# Designing a minibinder for an Actinomadura DUF4352 protein

How can a small protein grip a surface that is partly greasy helix and partly irregular loop? Exposed hydrophobic side chains call for a close fit, while loop backbones and polar groups need hydrogen-bond partners to replace the water they lose. Our target, a DUF4352 domain-containing protein from Actinomadura, poses both problems. All structures and binding effects here are computed estimates, and none has been tested experimentally.

Target sequence: MTPPGQTSPGSSRPTPSPSLVENNGTLESPLSDFKASVLGVSWATTLTDPQNGTTKPKGRYLLVRLALRNITKHPTHPPAHLSLHTADASEYAPEWDQTFGQTVLVGRGKVNDLNPGARTTLVLVYDIPAGTKPKAVAELKL

Starting binder, 70 residues: DEDRIRYVFVVRYEDRRGRPREERLTYYAPVDEEGRRRFLELLLDFLPFRFGDYSGGRIERITPELVRRR

The binder's first helix lies against the target's helical residues W96, F100, V104 and L105 and reaches the loop from P78 to H81. Each step makes one change to the parent sequence, the best design so far.

## 1. R58H

R58H, in the binder's third strand, is computed to be favorable and is carried forward. Neither side chain touches the target consistently. The binder repositions and its D53 comes to rest against target H81, so the benefit may be indirect.

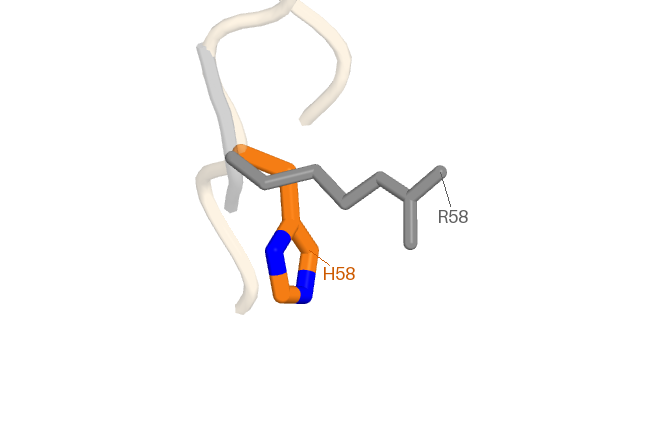
R58H, with the old binder overlaid on the new pose and no target residue near enough to draw; close-ups show old side chains gray, new ones orange and target residues blue. Only one of the repeated predictions is pictured each time, with dashes for its possible hydrogen bonds; the text follows the consensus of the predictions, so the two can differ.

## 2. G57A

With the loop change G57A, the modelled interface improves, and alanine joins the parent sequence. Glycine has no lasting contact, whereas A57, in an adjusted pose, forms a backbone-to-backbone hydrogen bond with target L20. A small methyl group may steady the loop without crowding it.

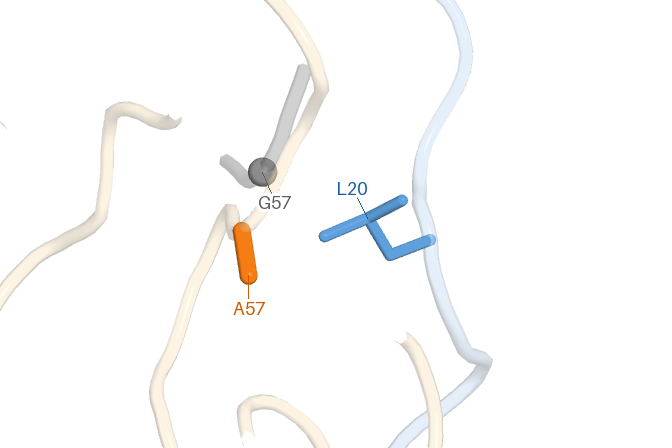
G57A beside target L20.

## 3. L42A

The L42A variant is predicted to bind more weakly, so leucine stays. From the helix, L42 rests against target V104; alanine only grazes F100, V104 and L105, probably leaving this hydrophobic patch underfilled. Binder D53 gains a hydrogen bond to target H81, while binder D45 loses one to N112.

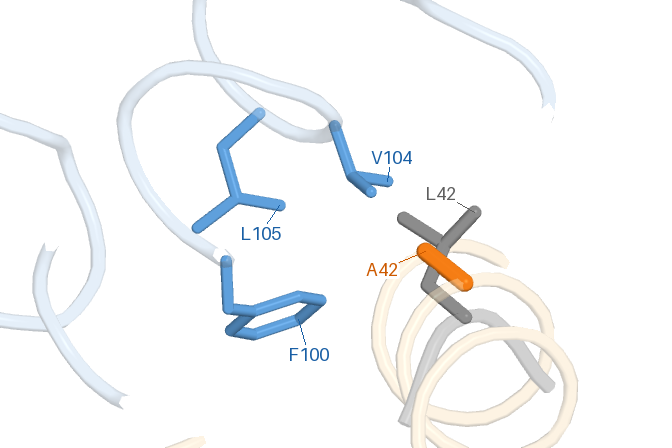
L42A with target F100, V104 and L105.

## 4. F46L

F46L is computed to be strongly unfavorable and is dropped. The helical F46 spans target W96, F100 and V111, but leucine reaches only F100. As the binder moves, its Y27 and F39 lose F100, and F39 also loses L105. New contacts, including a salt bridge from binder R50 to target D97, do not compensate. The broad ring seems to hold the surrounding cluster in place.

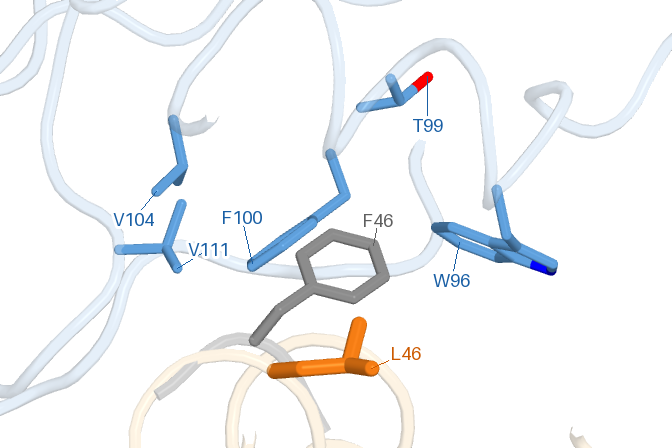
F46L among target W96, T99, F100, V104 and V111.

## 5. Y54H

The modelled interface deteriorates with Y54H, and tyrosine is retained. This loop residue leans on target H81, whereas histidine finds no regular partner in the altered pose. Its smaller, more polar ring may cover that surface less well.

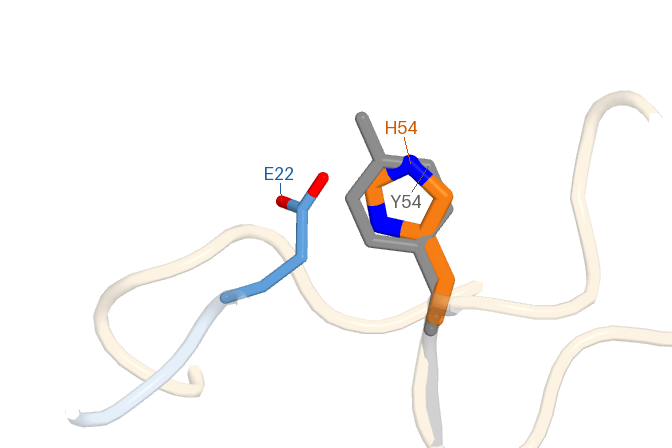
Y54H near target E22, with the old binder overlaid on the new pose.

## 6. F39I

F39I is predicted to bind far more weakly and is discarded. In the parent, this helical phenylalanine touches target Q51, F100 and L105. The variant cannot be placed reliably, so its contacts are unknown. Plausibly, a shorter, branched side chain cannot span the same surface.

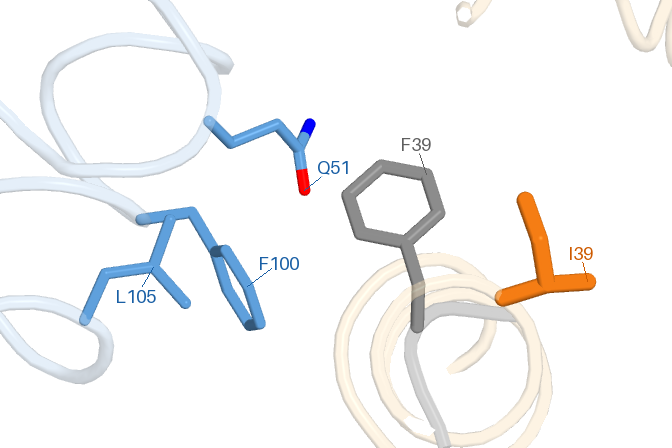
F39I with target Q51, F100 and L105.

## 7. A57M

A57M is computed to be unfavorable, leaving alanine in place. The backbone hydrogen bond to target L20 disappears, the binder shifts, and its D53 and Y54 leave target H81. Methionine gains no stable contact in return, suggesting that its bulk disturbs the loop.

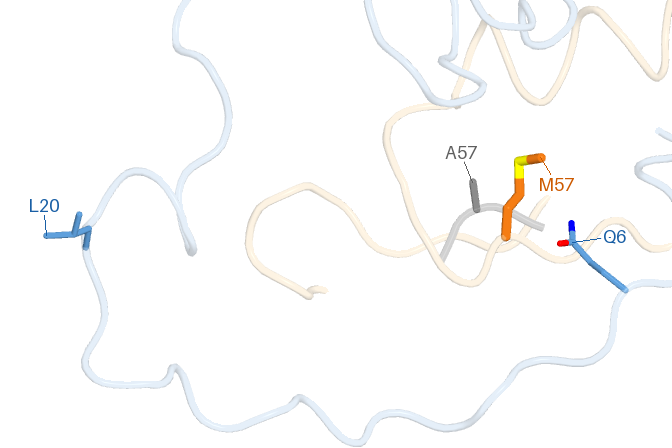
A57M near target Q6 and L20.

## 8. R50I

With R50I, the modelled interface deteriorates sharply, and the parent is kept. The helical R50 lies against target W96 while its backbone hydrogen-bonds to H81. No dependable placement emerges for the variant. Arginine's long chain and flat, charged tip may suit the tryptophan ring better than a compact hydrocarbon does.

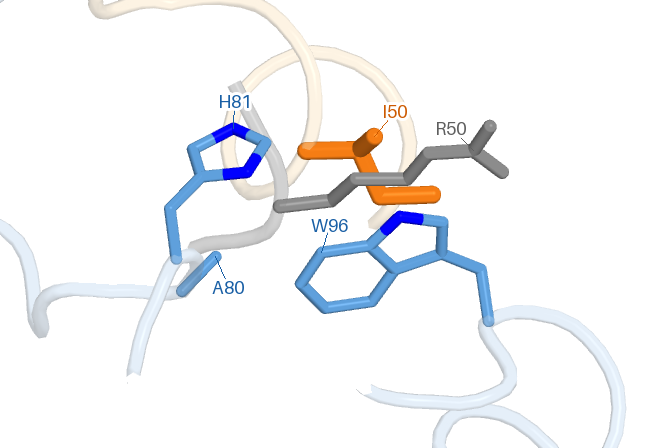
R50I with target A80, H81 and W96.

## 9. Y27F

Y27F, in the second strand, is predicted to bind much more weakly and is set aside. Tyrosine touches target Q51 and F100; phenylalanine keeps only Q51. In the displaced binder, F39 loses Q51, F100 and L105, although Y54 gains a hydrogen bond to target H81. The hydroxyl may help position the ring, but no hydrogen bond from it to the target is seen.

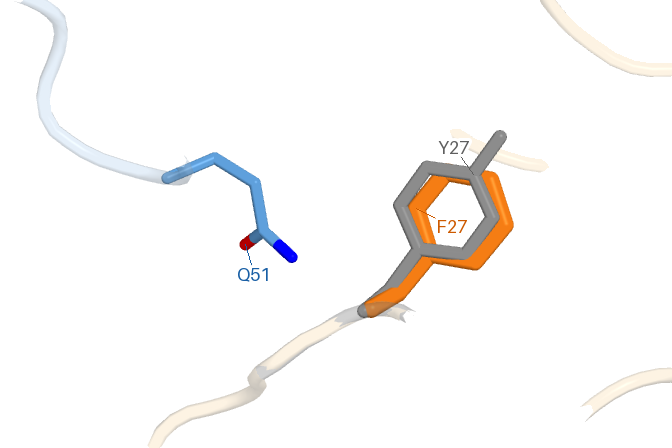
Y27F beside target Q51, with the old binder overlaid on the new pose.

## 10. L43I

L43I is computed to be roughly neutral and is not adopted. Leucine sits against target F100 from the helix, and isoleucine only brushes it. Binder F39 also loses F100, and D45 its hydrogen bond to target N112. Binder R16 meanwhile touches and hydrogen-bonds to target H81, perhaps offsetting these losses.

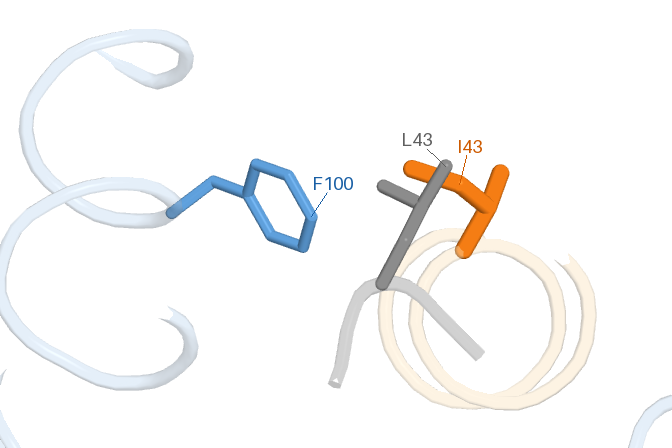
L43I beside target F100.

## 11. Y27W

The modelled interface deteriorates greatly with Y27W, so tyrosine remains. Tryptophan still touches target Q51 and F100, but the binder adopts a different pose. Since both a smaller and a larger ring fare badly, the position appears to need tyrosine's particular shape and polarity.

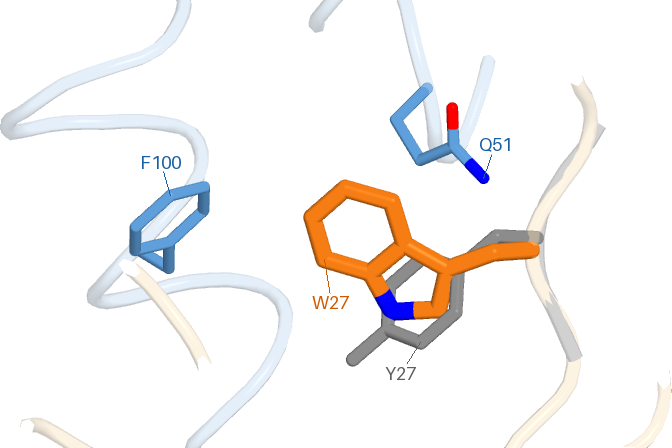
Y27W with target Q51 and F100, the old binder overlaid on the new pose.

## 12. L47F

L47F is predicted to bind more weakly and is not kept. The helical leucine skims target L20, while phenylalanine makes no persistent contact. The binder moves, trading its D45 hydrogen bond to target N112 for one from D53 to H81. These contacts do not clearly explain the loss.

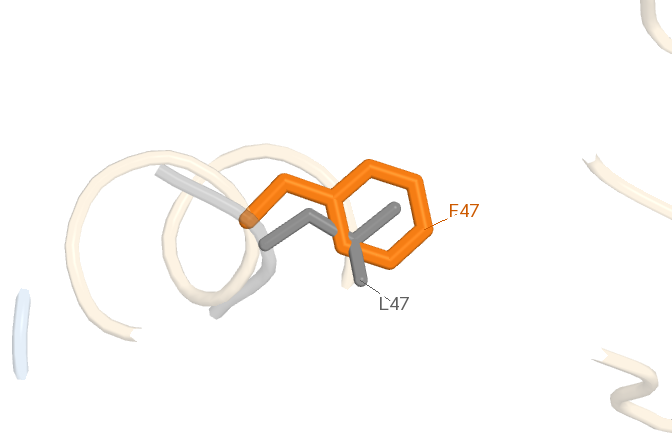
L47F, with no target residue near enough to draw.

## 13. F39L

F39L is computed to be unfavorable, and phenylalanine stays. The binder resettles with leucine touching target Q51 but no longer F100 or L105. The penalty is milder than with isoleucine, yet both results suggest that bridging these residues takes the reach of a ring.

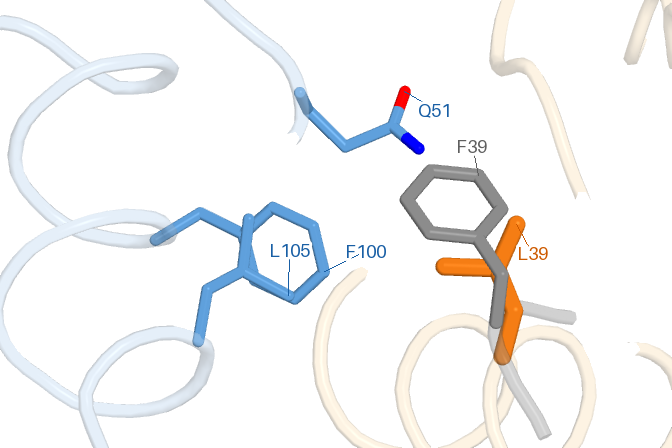
F39L with target Q51, F100 and L105.

## 14. P48Q

The P48Q variant is predicted to bind much more tightly and becomes the parent sequence. Proline, in the helix, rests on target L20. Glutamine instead lies against V21 and H77, hydrogen-bonding to the V21 backbone and to N23. In the adjusted pose, binder G52 and D53 also hydrogen-bond to target N23, while D45 releases N112. The gain could come from these bonds or from removing proline, which lacks the backbone NH that a helix normally uses.

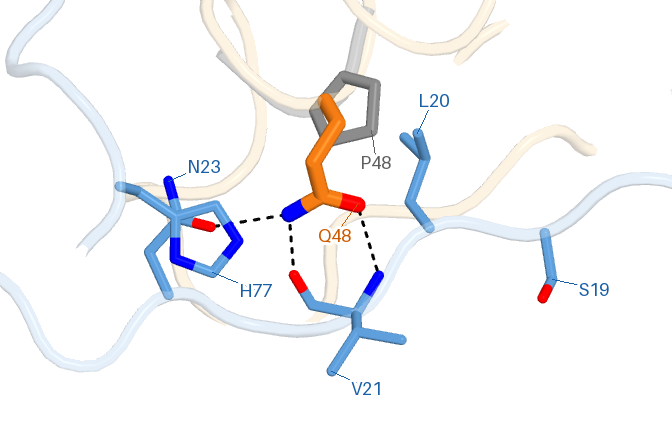
P48Q with target S19, L20, V21, N23 and H77, the old binder overlaid on the new pose.

## 15. Q48E

With Q48E, the modelled interface is about as good as before, and glutamine is retained. Glutamate has no enduring target contact. The binder shifts, its G52 and D53 lose their bonds to target N23, and its R16 leaves L27. The contacts do not explain why this costs so little, which suggests that the previous gain owes more to removing proline than to glutamine's hydrogen bonds.

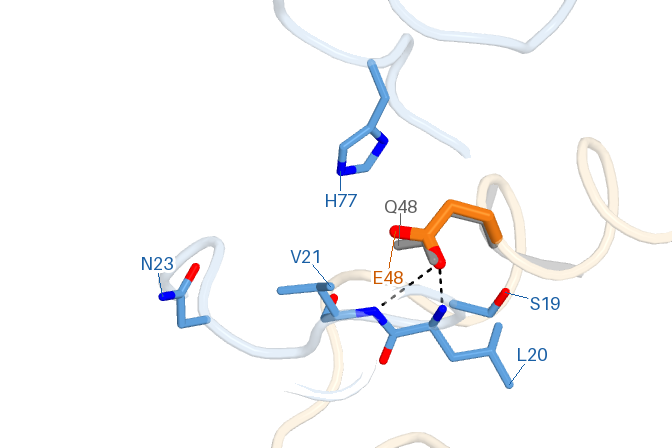
Q48E with target S19, L20, V21, N23 and H77.

## 16. R50L

R50L is computed to be highly unfavorable and is rejected. Leucine preserves both the backbone hydrogen bond to target H81 and the contact with W96. However, the binder moves, its Q48 loses target V21 and its R16 loses L27. As with isoleucine, a short hydrocarbon seems unable to replace arginine's length or charge.

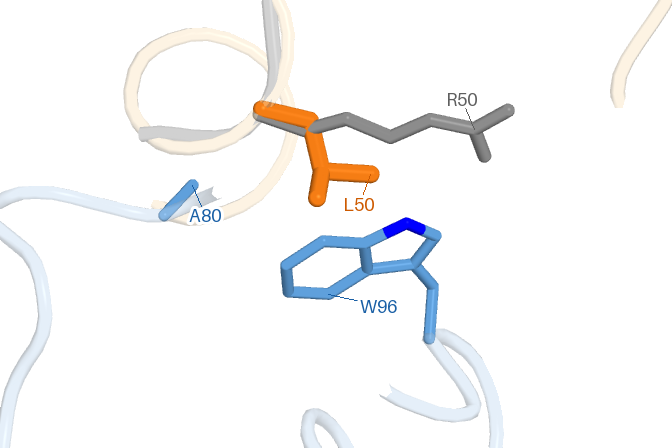
R50L near target A80 and W96, with the old binder overlaid on the new pose.

## What this target wants from a binder

The best design combines R58H, G57A and P48Q. It has a confidently modelled interface and is predicted to bind much more tightly than the starting binder.

Final sequence: DEDRIRYVFVVRYEDRRGRPREERLTYYAPVDEEGRRRFLELLLDFLQFRFGDYSGAHIERITPELVRRR

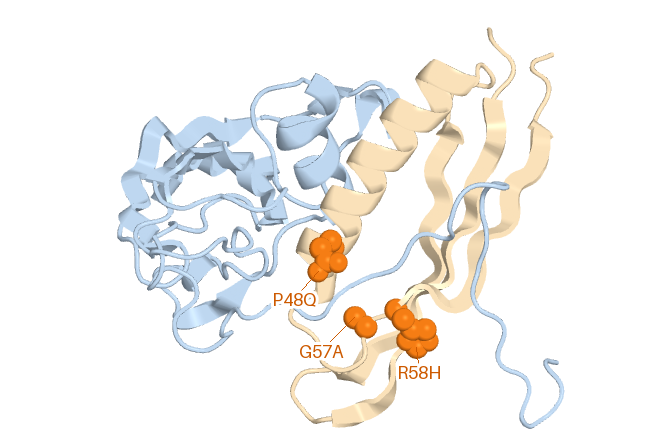
The final complex, with the target pale blue, the binder pale orange and side chains that differ from the start as orange spheres.

The predictions favor an aromatic core around target F100: phenylalanine at binder positions 39 and 46, and tyrosine at 27. Leucine at 42 covers target V104, while 43 tolerates leucine or isoleucine. Binder F49 contacts target P78, P79, A80, V111 and L122, though no step tests it.

Around that core, the models prefer arginine at 50 against target W96 and tyrosine at 54 against H81. Position 48 does well with glutamine or glutamate in place of proline. Leucine at 47, alanine at 57 and histidine at 58 are also favored, possibly through their effect on the binder's shape.

The changes to avoid, according to these predictions, are aliphatic replacements for F39, F46 or R50, phenylalanine or tryptophan at 27, smaller side chains at 42 or 54, and added bulk at 47 or 57.